User: The target is a UPF0033 domain-containing protein from unclassified Planctomycetota.

Target sequence: MDVVRVDLRGVPCPLNLVKAKLAIEKIPVGDILEIDLDGGEPIRNLPVSLGRQGQEILETTKHENHFSLKVRRRL

Starting nanobody, numbered sequentially: QVQLVESGGGLVQPGGSLRLSCAASGFTFSDADMNWYRQVPGQGLEWVTSILAKGITVYADSVKGRFTVSRDNPKSTVSLQMNSLKPEDTGVYYCMADPGIFSSDKHWGQGTQVTVSS

Structure prediction before any mutation:
């Protein structure tokens, strides 16, 4: 099973949350979405917001210039 | 070949209005998220607003209540109605198409100048 990836670097709040929700809706329940994010407000806020919506936050990874977030679709 | 052509820019006094248009071709317009960005003098590129393929609109705080984005899928156009314009709205306004949420291919127009000045 390949991990589905979406690149939201350069996408500001609140647009990044809207796009993340739409991307999650496009994968099967139980599947994993990996989201690339900028540091700062995006990586601070998006995992919290998605978790509050009932999705499963699996991990956050810091890379040299950005972050990635793995989210399992629960809903 | 993808093309985005902005029009409707110009010189306007503070408090005035302008309506920008972006004519699109070369991709499935109805599937794309459409975006307006601006290059403000002395700053980098600033996101202004988006209208998603599903019709959801999202606005930067600096333009909420003053700007309205809309799309006409049969005509492959996106429009930006700008009311209550301020000098800080001055810049080059770019249309950008994002043809799919999982695609890295973004398409940009050439820009249209908006100048808000007495």
């Amino acid at each position: 099973m390949d991990v589905v990836r979406v690149d939201l670097r350069g996408v500001p709040c609140p647009l990044n949350l809207v796009k993340a929700k739409l991307a999650i809706e496009k994968i099967p329940v139980g599947d994993i979405l990996e989201i690339d994010l900028d540091g700062g407000e995006p990586i601070r806020n998006l995992p919290v917001s998605l978790g509050r919506q009932g999705q499963e936050i699996l991990e956050t990874t810091k890379h040299e210039n950005h972050f990635s977030l793995k989210v399992r679709r629960r809903l | 070949q993808v093309q985005l052509v902005e029009s409707g820019g110009g010189l306007v006094q503070p408090g005035g209005s302008l309506r920008l248009s972006c004519a699109a071709s070369g991709f499935t317009f109805s599937d794309a998220d459409m975006n307006w960005y601006r290059q403000v003098p002395g700053q980098g590129l600033e996101w202004v607003t988006s209208i998603l393929a599903k019709g959801i609109t999202v606005y930067a705080d600096s333009v909420k209540g003053r700007f309205t984005v809309s799309r006409d899928n049969p005509k492959s156009t996106v429009s930006l109605q700008m009311n209550s314009l301020k000098p800080e709205d001055t810049g080059v306004y770019y249309c950008m198409a994002d043809p799919g949420i999982f695609s890295s291919d973004k398409h940009w127009g050439q820009g249209t100048q908006v100048t808000v000045s007495s």

All structures and binding effects here are computed predictions, not measurements.

The first change is D98I, in the binder's CDR3, where D98 forms a salt bridge with the target's K19. Is predicted binding preserved?

Expert: Preserved and improved, in the prediction. I98 only grazes K19, and the binder's I101 stops packing against that lysine, so the contacts don't explain the gain. Aspartate may cost more to strip of water here than its salt bridge repays. D98I becomes the working design.

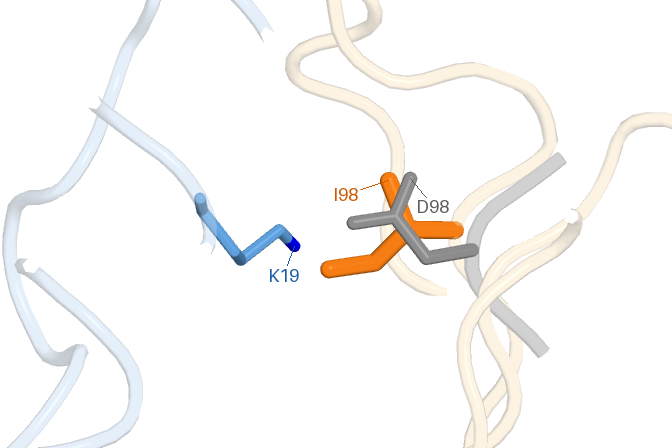
D98I beside target K19, with the old side chain gray, the new one orange and target residues blue. These views use one predicted model apiece and draw its polar contacts as dashes; some don't hold up in repeat predictions, and the text doesn't count them.

User: The binder's F102, also in CDR3, rests against target V4, V6, A23 and K26. Does the F102Y variant outperform the working design?

Expert: No, it is predicted to underperform. Y102 keeps V4 and V6 and hydrogen-bonds to the backbone of A23, but loses the packing against A23 and K26. The added hydroxyl probably disturbs a close, mostly nonpolar fit.

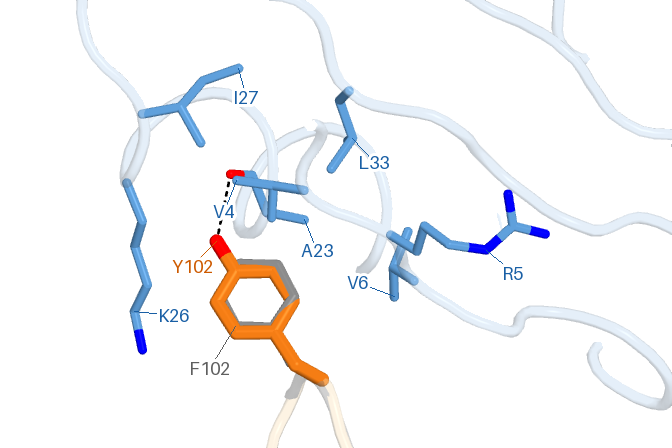
F102Y among target V4, V6, A23 and K26.

User: In CDR2, S50 touches L15 on a target helix. Is S50D likely to make the binder stickier?

Expert: No, it is predicted to be far less sticky. The variant has no reliable placement on the target, so its contacts are unknown. A carboxylate beside leucine would plausibly give up water with too little in return.

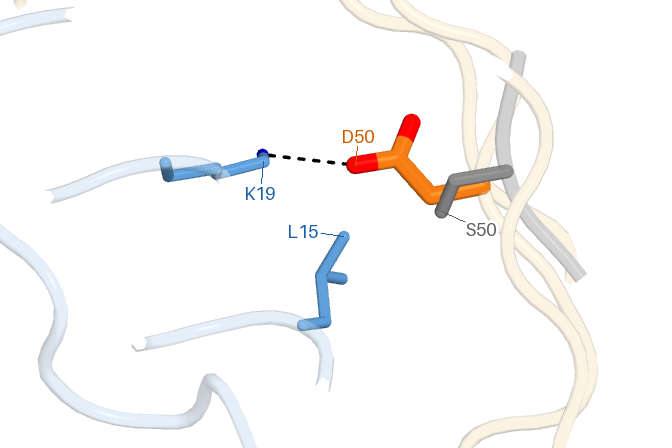
S50D near target L15 and K19.

User: Verdict on S50R, replacing that same serine next to target L15?

Expert: Strongly detrimental, as modelled, again without a dependable bound arrangement. Both charges fare badly, which suggests that this spot suits something small and uncharged. S50 stays.

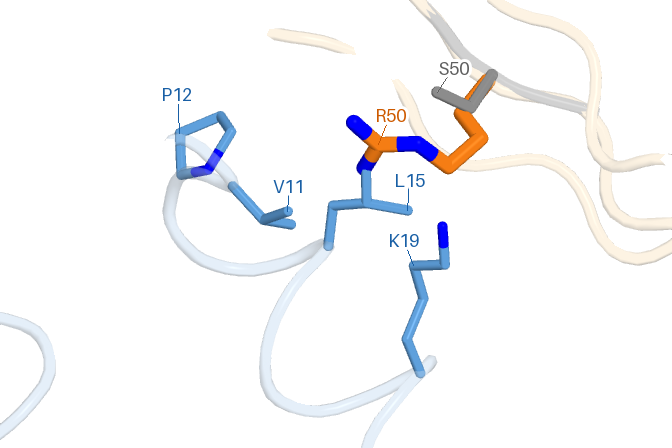
S50R laid onto the earlier design's pose, near target P12, L15 and K19.

User: F102V replaces the ring that lies against target V4, V6, A23 and K26. Is binding preserved?

Expert: No, predicted binding is greatly reduced, and where the binder sits becomes uncertain. Valine is hydrophobic but probably too short to span the target's strand at V6 and its helix at A23.

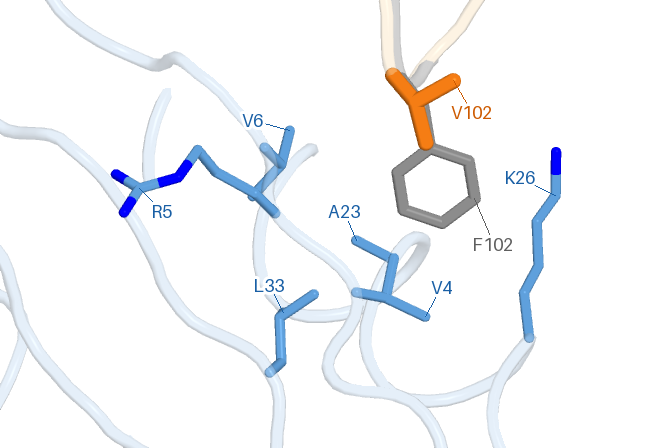
F102V with target V4, V6, A23 and K26.

User: S104 in CDR3 only brushes target D7. Does the S104Y variant outperform the working design?

Expert: Yes, it is predicted to outperform it. Y104 lies along the target's strand residues R5, V6 and D7, and hydrogen-bonds to the V6 backbone and to target D36. Tyrosine seems to bridge a gap that serine cannot, offering both a broad ring and a polar tip. The working design is now D98I/S104Y.

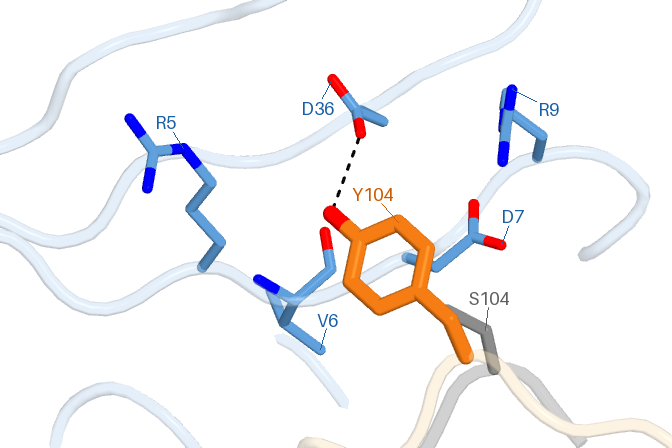
S104Y beside target R5, V6, D7 and D36.

User: I101 in CDR3 sits against the target's helical residues L22, A23 and K26. Is I101W likely to make the binder stickier?

Expert: No, it is expected to be much less sticky. W101 touches the same three residues, but its neighbours in the binder suffer: F102 loses A23 and K26, and Y104 loses its hydrogen bond to the target's V6 backbone. The bulky indole may push the loop out of place.

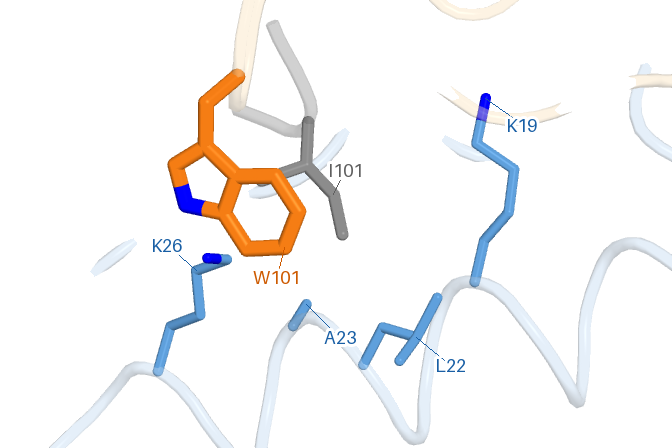
I101W with target K19, L22, A23 and K26.

User: The binder's Y104 covers target R5, V6 and D7, with hydrogen bonds to V6 and D36. Verdict on Y104N?

Expert: Strongly detrimental in the prediction. N104 hardly reaches D7, and the packing and both hydrogen bonds disappear, although binder F102 regains contact with V6. Polarity apparently achieves little without tyrosine's length and ring.

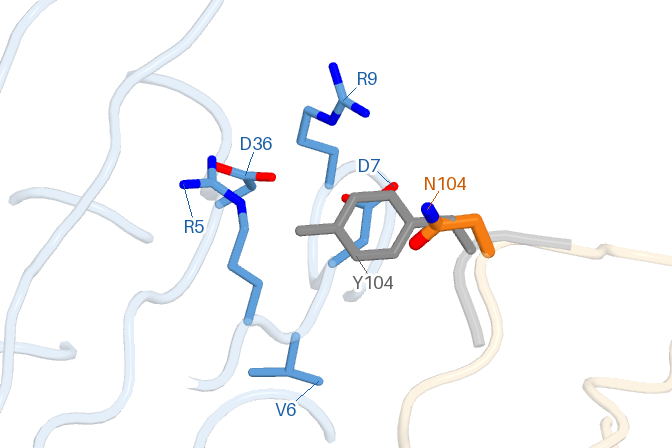
Y104N beside target R5, V6, D7 and D36.

User: V58 in CDR2 nestles against target P14, L15 and V18. Is binding preserved in the V58E variant?

Expert: No, computed binding is reduced. E58 keeps only L15, probably because a charged group matches this nonpolar patch poorly. Binder D33, L52 and I56 gain packing against target K19, L15 and V18 respectively, but that doesn't make up the loss.

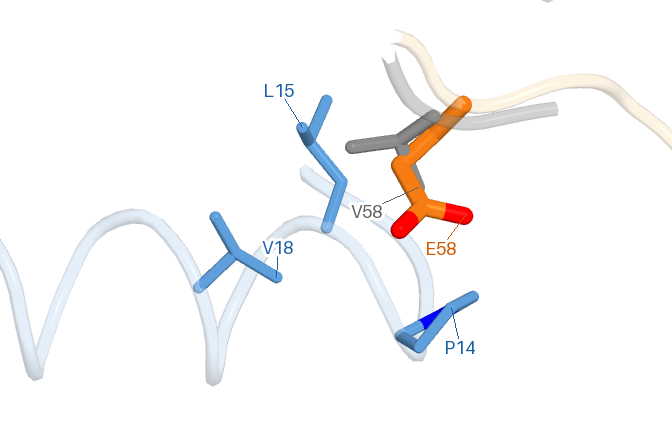
V58E with target P14, L15 and V18.

User: Nearby in CDR2, I56 leans on target L22. Does the I56R variant outperform the working design?

Expert: No, it underperforms in the model. R56 contacts target V18 instead, and binder Y104 loses its hydrogen bond to the target's V6 backbone. A long, charged side chain may be a poorer partner for these aliphatic residues than compact isoleucine.

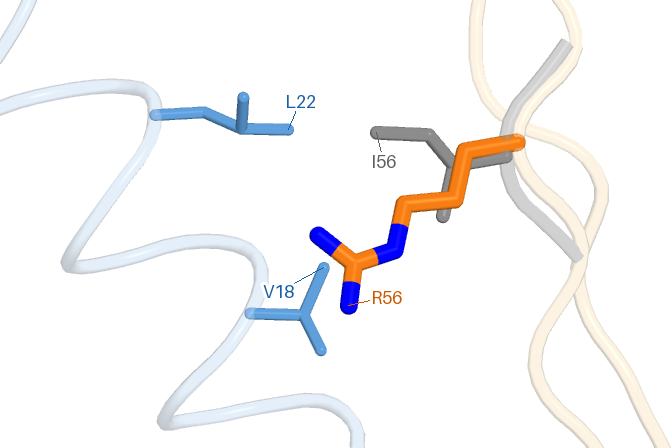
I56R near target V18 and L22.

User: Is I56Y, which gives that same neighbour of target L22 a ring, likely to make the binder stickier?

Expert: No, it is predicted to be less sticky. Y56 still meets L22, so the contacts offer no explanation. Together with the arginine result, this hints that isoleucine's smaller, wholly nonpolar shape fits better.

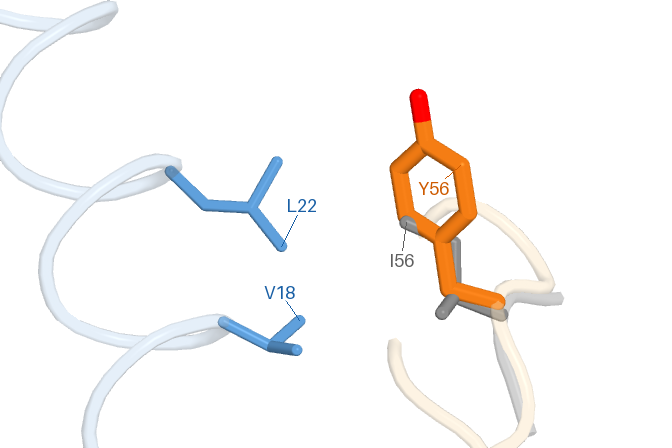
I56Y near target V18 and L22.

User: L52 in CDR2 makes only glancing contact with target L15, V18, K19 and L22. Verdict on L52Q?

Expert: Strongly detrimental, as computed, with no trustworthy pose for the variant. Despite its light contacts, leucine may shield a largely hydrophobic stretch of helix where an amide would lack partners. The working design remains D98I/S104Y.

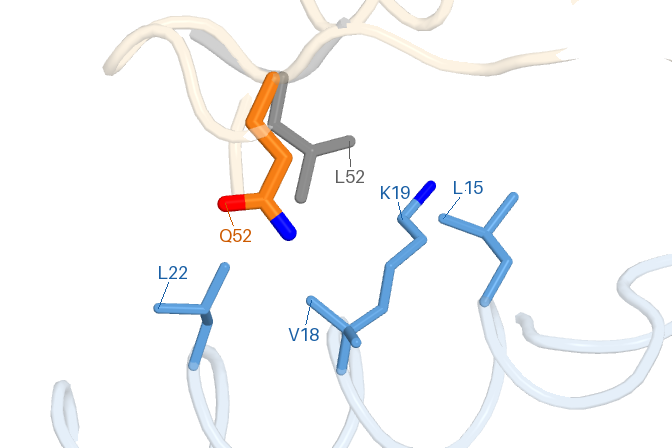
L52Q laid onto the earlier design's pose, with target L15, V18, K19 and L22.

User: K54 in CDR2 touches target L22 in the starting design but has no consistent partner in the working design. Is binding preserved in the K54E variant?

Expert: Predicted binding is preserved and improved. E54 forms a salt bridge with the target's K26. Reversing the charge probably turns a repulsion between two lysines into an attraction. The working design becomes K54E/D98I/S104Y.

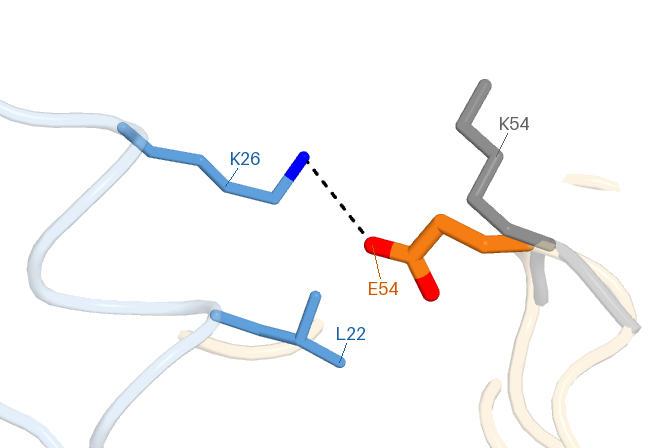
K54E with target L22 and K26.

User: The binder's F102 now contacts target V4, A23 and K26. Does the F102E variant outperform the working design?

Expert: No, it is predicted to underperform by a wide margin, and no convincing complex emerges. Although K26 is close, this position seems to need a ring against nonpolar surface, including the lysine's hydrocarbon stem, more than an opposite charge.

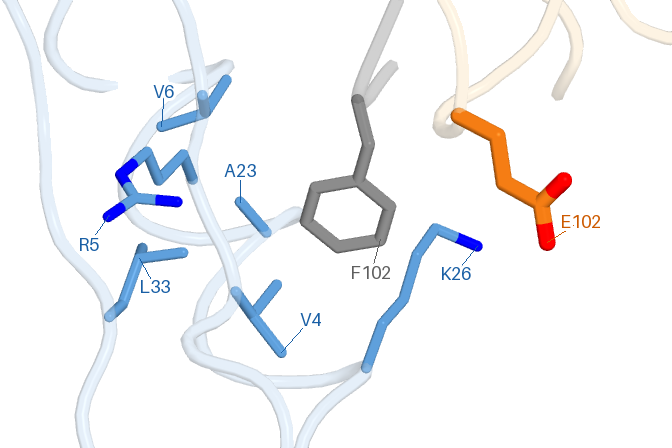
F102E laid onto the earlier design's pose, among target V4, V6, A23 and K26.

User: K106 in CDR3 just skims target R9. Is K106R likely to make the binder stickier?

Expert: No, predicted binding is about unchanged. R106 gains a salt bridge with target D7 and hydrogen bonds to the backbones of D7 and R9. These may only offset the cost of displacing water and ordering a flexible side chain. The working design keeps K106.

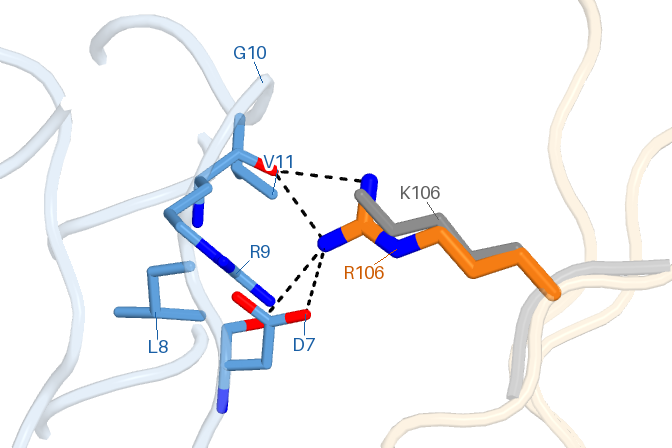
K106R beside target D7, L8 and R9.

User: Y104S restores the original serine in place of the tyrosine that contacts target R5, V6, D7 and D36. Verdict?

Expert: Detrimental, according to the prediction. S104 retains only a faint touch on D7 and neither hydrogen bond. Tyrosine's reach appears to matter with K54E present too.

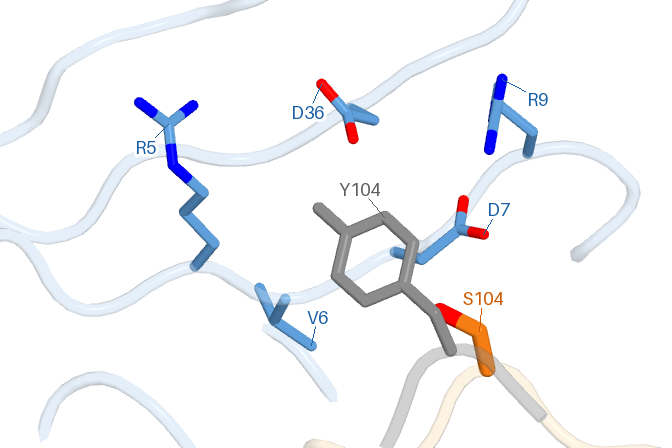
Y104S beside target R5, V6, D7 and D36.

User: I101W comes up again, now alongside K54E, with binder I101 still against target L22, A23 and K26. Is binding preserved?

Expert: No, modelled binding is again sharply reduced. W101 keeps those three contacts, and this time nothing is lost elsewhere, so the contacts don't account for the drop. The neighbours' earlier losses are therefore unlikely to be the whole explanation, though excess bulk remains plausible.

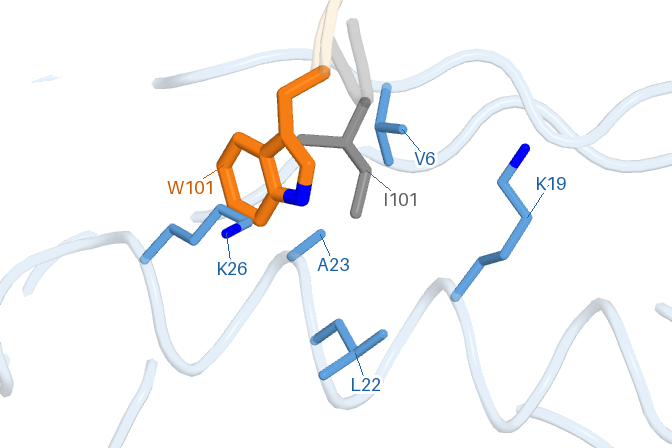
I101W with target V6, K19, L22, A23 and K26.

User: Does the I101Y variant, with a smaller ring replacing the isoleucine on target L22, A23 and K26, outperform the working design?

Expert: No, it is predicted to underperform badly. Y101 keeps all three, adds packing against target K19 and hydrogen-bonds to the K19 and A23 backbones, while binder F102 picks up target V6. These gains leave the result unexplained. As with tryptophan, an aromatic ring may be too large to sit comfortably on this helix.

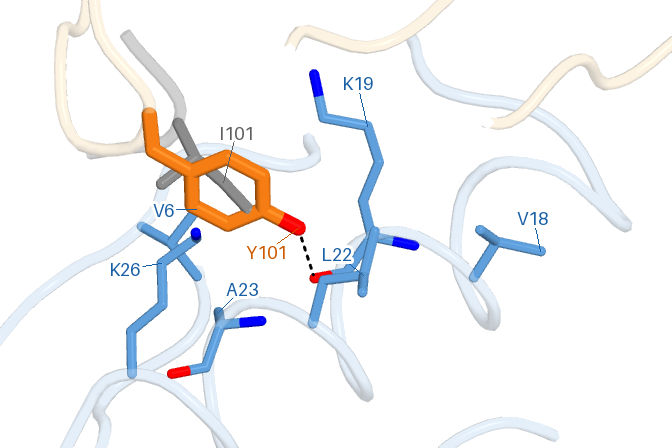
I101Y with target K19, L22, A23 and K26.

User: Which design comes out best overall?

Expert: K54E/D98I/S104Y, which is predicted to bind far better than the starting nanobody and has a confidently modelled interface.

Final sequence: QVQLVESGGGLVQPGGSLRLSCAASGFTFSDADMNWYRQVPGQGLEWVTSILAEGITVYADSVKGRFTVSRDNPKSTVSLQMNSLKPEDTGVYYCMAIPGIFSYDKHWGQGTQVTVSS

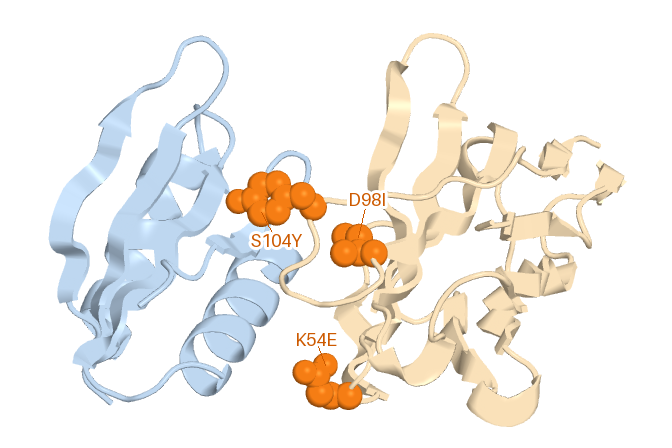
The whole final complex, with the target pale blue, the binder pale orange and the side chains changed by K54E/D98I/S104Y as orange spheres.

User: What does this target want from a binder?

Expert: The predictions favor closely fitted, mostly nonpolar cover for its helical surface. The binder's framework W47 meets target P12, P14 and L15. In CDR2, the preference is for small, uncharged S50 by target L15 and aliphatic side chains at 52, 56 and 58. In CDR3, it is for isoleucine at 101 against target L22, A23 and K26, and phenylalanine at 102 reaching from that helix to target V4. Isoleucine also beats aspartate at binder position 98, for unclear reasons.

Around this core, the predictions favor tyrosine at binder position 104, lying along the target's R5 to D7 strand and bonding to V6 and D36, and glutamate at 54, paired with target K26. Binder D33 keeps a salt bridge with target K19, though no variant tests it or W47.

They disfavor charge at binder positions 50, 56, 58 and 102, glutamine at 52, aromatic rings at 56 and 101, a smaller or hydroxylated side chain at 102, and short side chains at 104. Extra hydrogen bonds alone don't ensure better predicted binding, which seems to depend more on each side chain's size and polarity suiting its site.